User: A phenylalanine ringed by binder side chains stands out on this target, a helix-turn-helix domain-containing protein from Providencia.

Target sequence: MDSAEENKFVNISYPISEFAYEIGREIYRLRKAKGITGKELAKMLKVSQQQITRYERGVCYMNFDTFLLSLFYLDENFDGFFFKVWGNLSKKNTTKYRKYGSVFNSLKIINEFSEHFSESFCKSK

Starting binder: SEAEIYATMFDIYYAVQALMDVLDNGEGEDAQRELARLERELDSLKPKLDRLIAEYRREQAAQQ

How do they fit together?

Model: Every structure and outcome here is computed, and none comes from an assay. That residue is target Phe64. The minibinder's first helix runs past it, from target Phe113 and Phe117 to a more polar patch around Ser17 and Glu18. Its second helix lies against target Tyr100, Ile109 and Phe113. Each step mutates the best binder so far, called the parent sequence.

User: If a variant with p.Asp21Arg and p.Leu49Asp were built, would it bind better than the start?

Model: Probably not; it is predicted to fall short. Binder Asp21 hydrogen-bonds to target Ser17 and Tyr61, whereas arginine only grazes Ile16. On the second helix, aspartate puts a charge against the hydrophobic target Ile109. Either could hurt, and neither is kept.

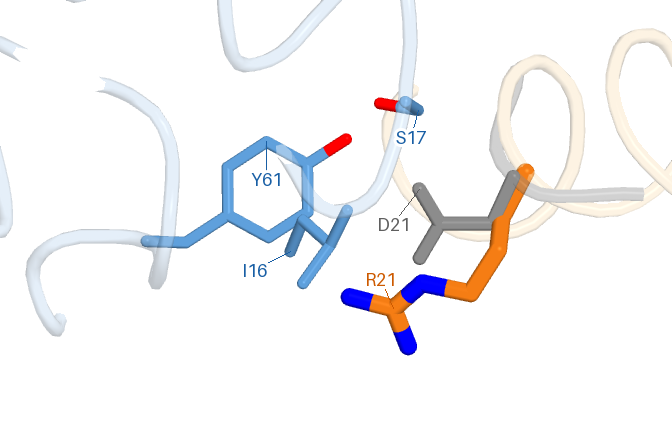
The p.Asp21Arg site, with the old side chain gray, the new one orange, and target Ile16, Ser17 and Tyr61 blue. The close-ups each come from a single predicted structure, whose polar contacts are dashed; the text counts only contacts that most of the models share.

User: True or false: combining p.Asp21His and p.Leu23Ile leaves binding about the same.

Model: True, as modelled. Histidine gives up the bonds to target Ser17 and Tyr61, suggesting that they are dispensable. Isoleucine, similar to leucine in size and character, still rests against target Lys96, Tyr97 and Tyr100. The parent sequence stays.

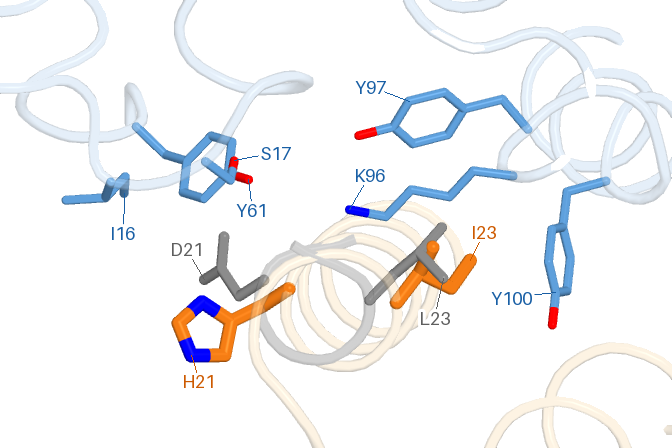
Mutations p.Asp21His and p.Leu23Ile among target Ser17, Tyr61, Lys96, Tyr97 and Tyr100.

User: Is p.Asp24Glu with p.Asp50Lys enhancing, neutral or detrimental for affinity?

Model: Neutral in the prediction, so neither is kept. Glutamate holds the hydrogen bond to the backbone of target Glu18, but loses those to Phe19 and Tyr97, along with the Lys96 salt bridge. The new lysine lies against target Ile109, so gains and losses may cancel.

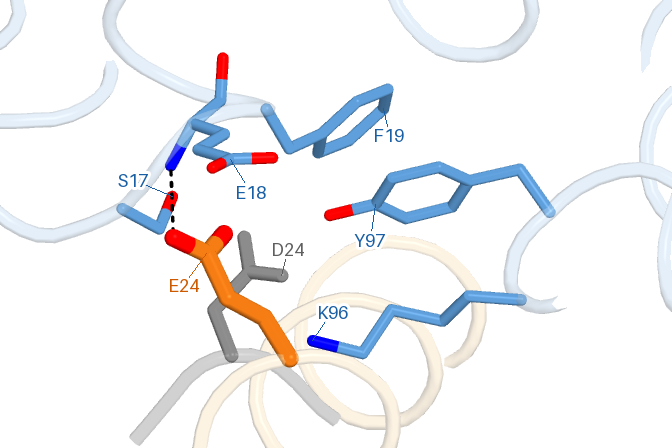
Mutation p.Asp24Glu beside target Glu18, Phe19, Lys96 and Tyr97.

User: Would p.Asn25Leu beat the parent sequence?

Model: Most likely, yes; predicted binding improves, and Leu25 is carried forward. Asparagine, late in the first helix, hydrogen-bonds to the backbone of target Ile16, while leucine merely brushes that residue. The contacts do not explain the gain.

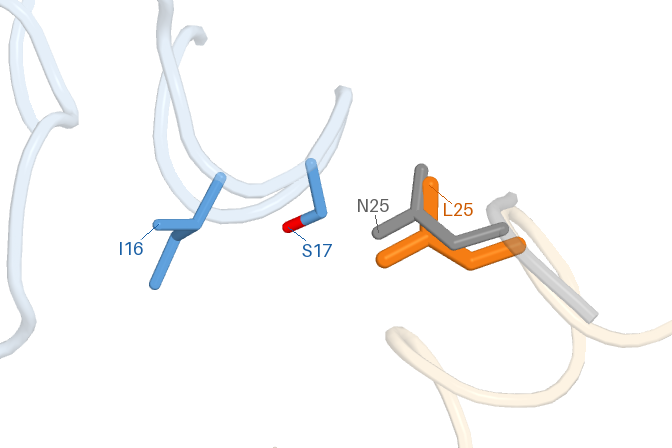
Mutation p.Asn25Leu near target Ile16 and Ser17.

User: Suppose I claim that the p.Asp21Lys variant and the parent sequence bind about equally.

Model: False; the variant is predicted to bind worse. The bonds to target Ser17 and Tyr61 disappear, and lysine finds no lasting partner. Since the histidine variant loses them without a net cost, the trouble may be a long, positively charged side chain, which also fits the arginine result.

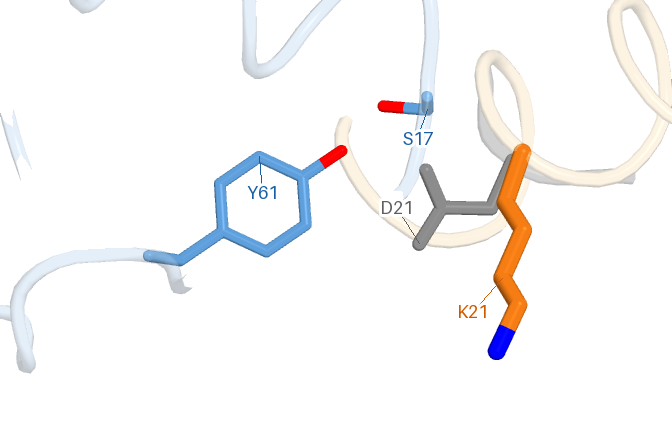
Mutation p.Asp21Lys with target Ser17 and Tyr61.

User: How would you classify p.Gln17Phe?

Model: Detrimental to computed affinity. Glutamine leans on target Tyr61, and phenylalanine additionally reaches Phe19, Ile23 and Phe82. However, binder Val16 leaves target Phe19, and binder Asp21 and Glu39 lose hydrogen bonds to target Ser17 and Tyr100, respectively. The bulky ring may make room at its neighbours' expense.

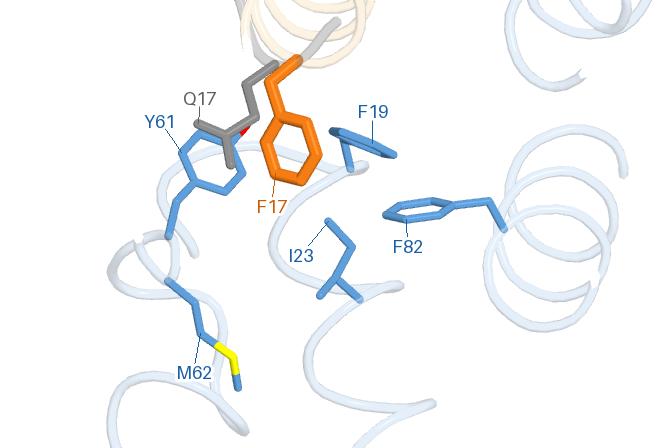
Mutation p.Gln17Phe among target Phe19, Ile23, Tyr61 and Phe82.

User: Would p.Glu2Ile together with p.Leu19Thr bind more tightly?

Model: Probably not; it is expected to fall far short. Isoleucine trades a hydrogen bond to target His116 for packing against Phe113, His116 and Phe117. The smaller threonine scarcely reaches target Tyr100, where leucine sits, and that tyrosine also loses its bond to binder Glu39. Uncovering the ring may be costly, but the two effects cannot be separated.

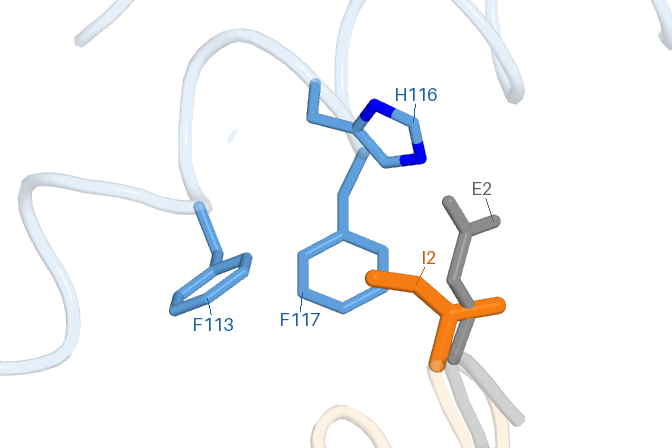
Mutation p.Glu2Ile beside target Phe113, His116 and Phe117.

User: True or false: p.Ile12Tyr with p.Leu42Pro matches the parent sequence.

Model: False; modelled binding is weaker. Tyrosine leaves isoleucine's partner, target Ile110, to touch Leu107 and hydrogen-bond to Ser106 and the Val103 backbone. Binder Leu42 has little target contact to lose, but proline tends to disrupt helices and may distort the second one. Either mutation could be responsible.

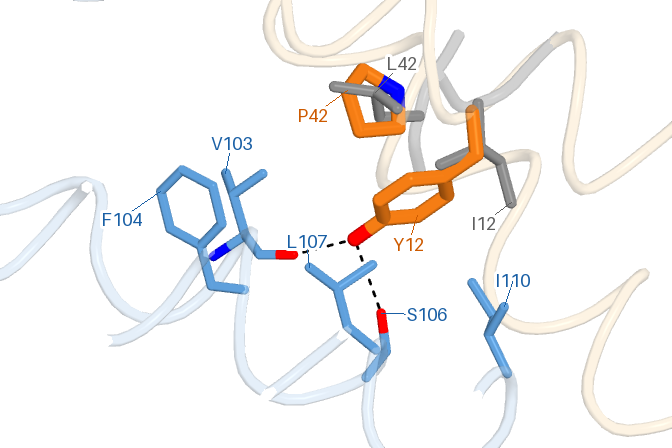
Mutations p.Ile12Tyr and p.Leu42Pro with target Val103, Ser106, Leu107 and Ile110.

User: Is p.Arg57His enhancing, neutral or detrimental?

Model: Enhancing, by prediction, so His57 joins Leu25 in the parent sequence. Late in the second helix, a salt bridge to target Glu112 becomes a hydrogen bond. The shorter histidine may sacrifice less flexibility to hold the same partner, though the contacts alone do not establish why it helps.

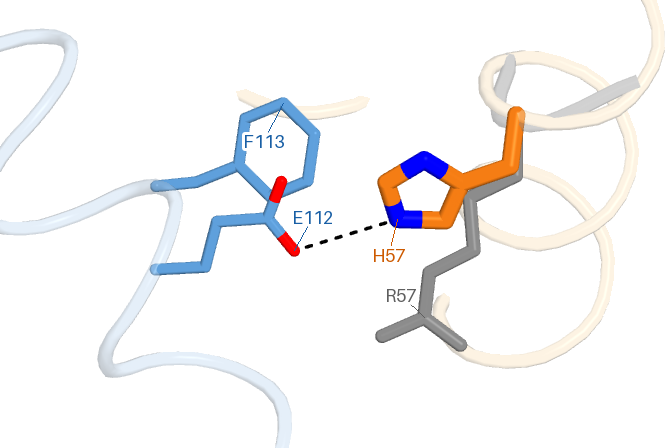
Mutation p.Arg57His beside target Glu112 and Phe113.

User: If p.Tyr13Leu were built, would it come out ahead?

Model: Probably not; predicted binding is far worse. Midway along the first helix, Tyr13 nestles against target Phe64, Phe67 and Phe82 and hydrogen-bonds to the Met62 backbone. With leucine, the binder cannot be placed reliably, so the new contacts are unknown. Tyrosine probably anchors the interface by supplying both an aromatic ring and a hydroxyl.

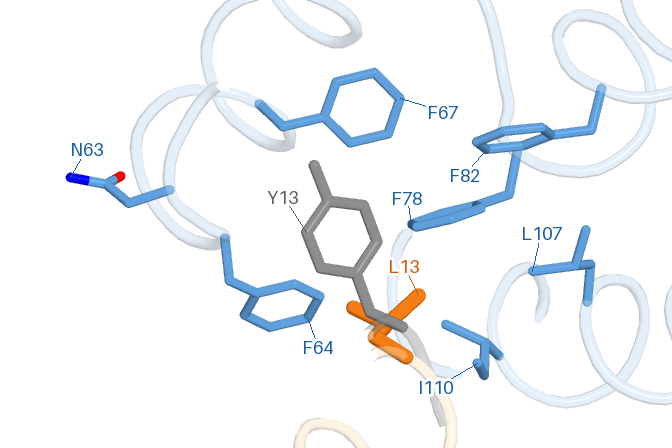
Mutation p.Tyr13Leu among target Phe64, Phe67, Phe78 and Phe82.

User: Is it true that p.Leu19Trp makes little difference?

Model: No, it is expected to bind worse. Tryptophan keeps leucine's contact with target Tyr100 and adds Val103, but binder Glu39 loses both its packing and its hydrogen bond to that tyrosine. The large ring may crowd an arrangement that leucine fits.

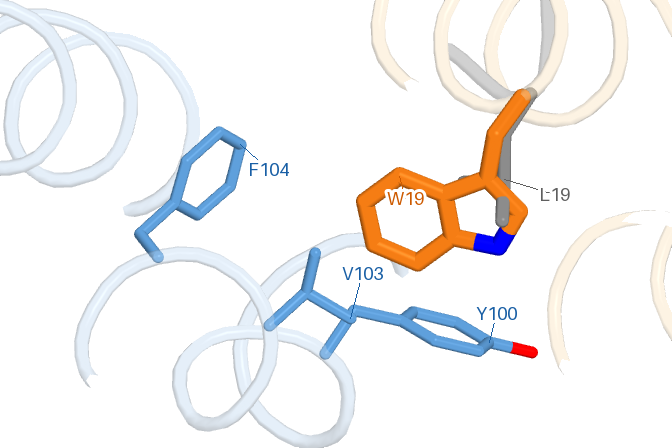
Mutation p.Leu19Trp near target Tyr100, Val103 and Phe104.

User: Which class does p.Asp24Thr fall into?

Model: Detrimental, as computed. Threonine touches target Glu18 and Tyr97, but lacks aspartate's hydrogen bonds to them and its salt bridge with Lys96. A short, neutral side chain seems a poor substitute for a carboxylate in this polar patch.

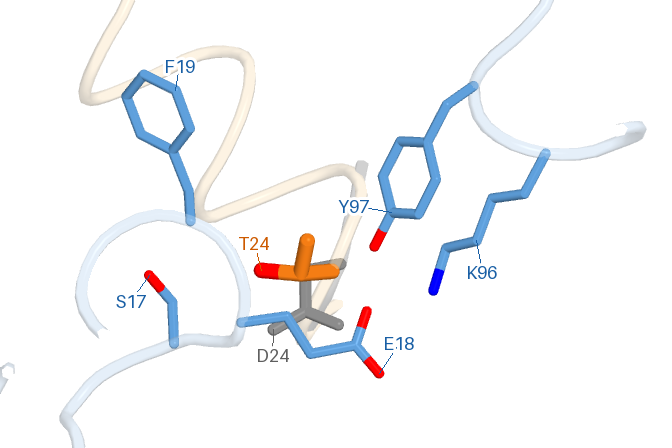
Mutation p.Asp24Thr with target Glu18, Lys96 and Tyr97.

User: Would p.Asp24Glu paired with p.Lys46Phe outdo the parent sequence?

Model: Most likely, yes; modelled binding improves, and both are carried forward. Where lysine only skims the target, phenylalanine settles against Ser106, Leu107 and Ile109, a largely hydrophobic surface suited to a ring. Glutamate keeps the backbone bond to target Glu18 but nears its negative charge and loses the links to Lys96 and Tyr97. The new packing is a plausible cause, though neither mutation appears alone.

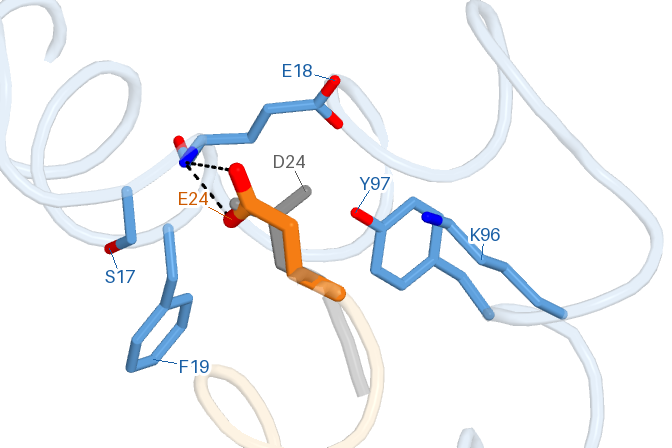
Mutation p.Asp24Glu among target Ser17, Glu18, Lys96 and Tyr97.

User: True or false: binding is about equal after p.Ile53Gln and p.Tyr56Trp.

Model: True, in the prediction. Both second-helix positions stay against target Phe113. Glutamine exchanges packing on target Ile109 for a hydrogen bond to its backbone, and the larger tryptophan finds no new partner. This looks like an even trade, and neither is kept.

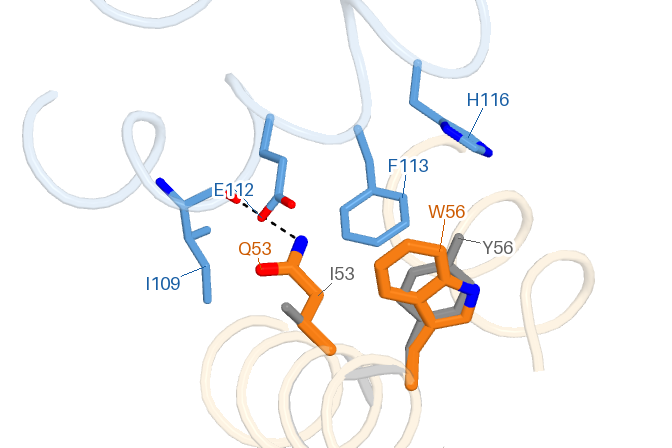
Mutations p.Ile53Gln and p.Tyr56Trp beside target Ile109 and Phe113.

User: Does p.Asp50Ile enhance affinity, reduce it or leave it alone?

Model: Computed affinity is about unchanged. Both side chains lie against target Ile109. Isoleucine looks like the closer chemical match, but it reaches nothing further, and the binder retains Asp50.

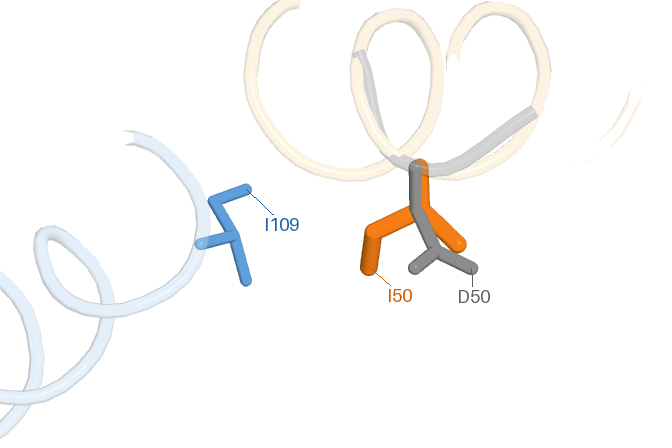
Mutation p.Asp50Ile next to target Ile109.

User: Assuming p.Gln17Leu were made, would it bind better?

Model: Probably not; it is predicted to be even with the parent sequence, which stays. Leucine keeps the contact with target Tyr61 and adds Phe19. Being smaller than phenylalanine, it apparently fits without disturbing its neighbours, but the extra contact brings no clear benefit.

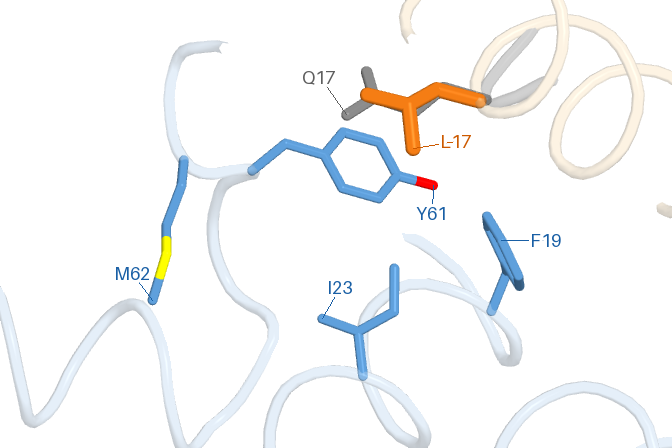
Mutation p.Gln17Leu with target Phe19, Ile23, Tyr61 and Met62.

User: My claim is that p.Ile5Glu with p.Met20Tyr leaves binding unchanged. Does it hold?

Model: No; predicted binding is far weaker. Glutamate brings a charge against target Phe113 and loses isoleucine's contact with Phe117. Tyrosine keeps methionine's partners, target Phe19, Tyr97 and Phe104, and adds Trp86 and Leu89, yet binder Ile12 and Phe46 lose some packing. A poorly placed charge, a rigid ring shifting the binder, or both could explain it.

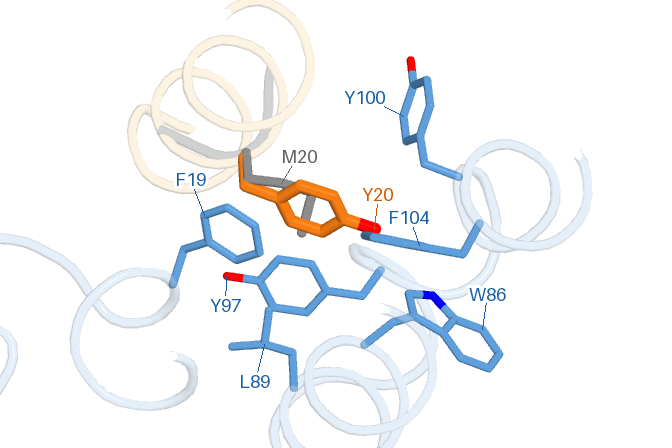
Mutation p.Met20Tyr among target Phe19, Trp86, Leu89, Tyr97 and Phe104.

User: How should p.Gln17Ile be classified?

Model: Neutral for modelled affinity. Like leucine, isoleucine adds target Phe19 to the existing Tyr61 contact. The position seems to accept medium-sized side chains, polar or not, and Gln17 remains in the binder.

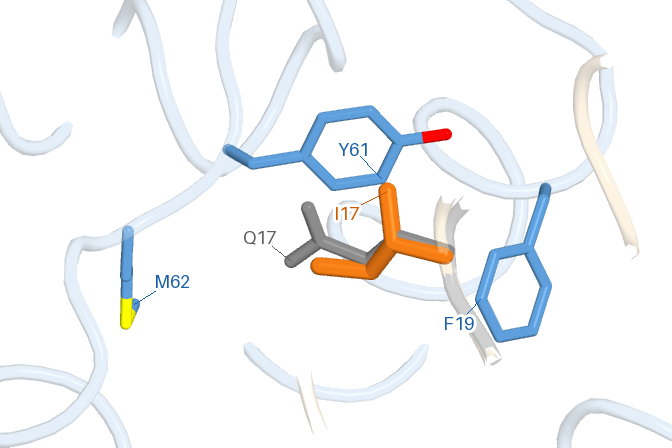
Mutation p.Gln17Ile near target Phe19, Tyr61 and Met62.

User: Which design ranks highest overall?

Model: The one carrying p.Asp24Glu, p.Asn25Leu, p.Lys46Phe and p.Arg57His. It is predicted to bind far better than the start, with a confidently modelled interface.

Its sequence: SEAEIYATMFDIYYAVQALMDVLELGEGEDAQRELARLERELDSLFPKLDRLIAEYHREQAAQQ

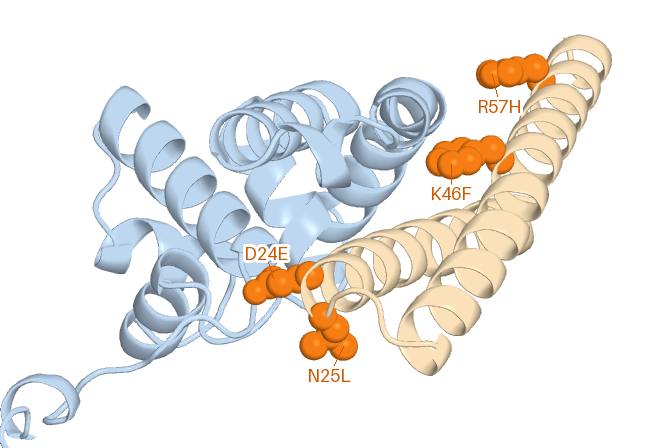
The whole final complex, with the target pale blue, the binder pale orange, and side chains that differ from the start as orange spheres.

User: What does this target want from a binder?

Model: The predictions favor a hydrophobic first helix fitted to the target's aromatic residues. Binder Tyr13 has the clearest support, with its ring against target Phe64 and Phe67 and a hydrogen bond to the Met62 backbone. Binder Tyr6, Met9 and Phe10 also surround target Phe64, though no step varies them. Medium-sized hydrophobic side chains appear suitable at binder positions 5, 19 and 20, with much of that evidence coming from paired mutations.

At the polar end, the favored binder has an acidic residue at 24, bonded to the backbone of target Glu18, and leucine at 25. Its second helix offers histidine at 57 to target Glu112, and Glu39 to target Tyr100. Binder Phe46 covers target Leu107 and Ile109, and is supported only in combination with Glu24.

The predictions argue against a long, positive side chain at binder position 21, bulky rings at 17 or 19, and threonine at 24. Less certainly, they disfavor proline within the second helix and acids replacing the hydrophobic residues at 5 or 49. Above all, they favor keeping the existing fit intact, since side chains that reach more of the target while dislodging their neighbours tend to rank lower.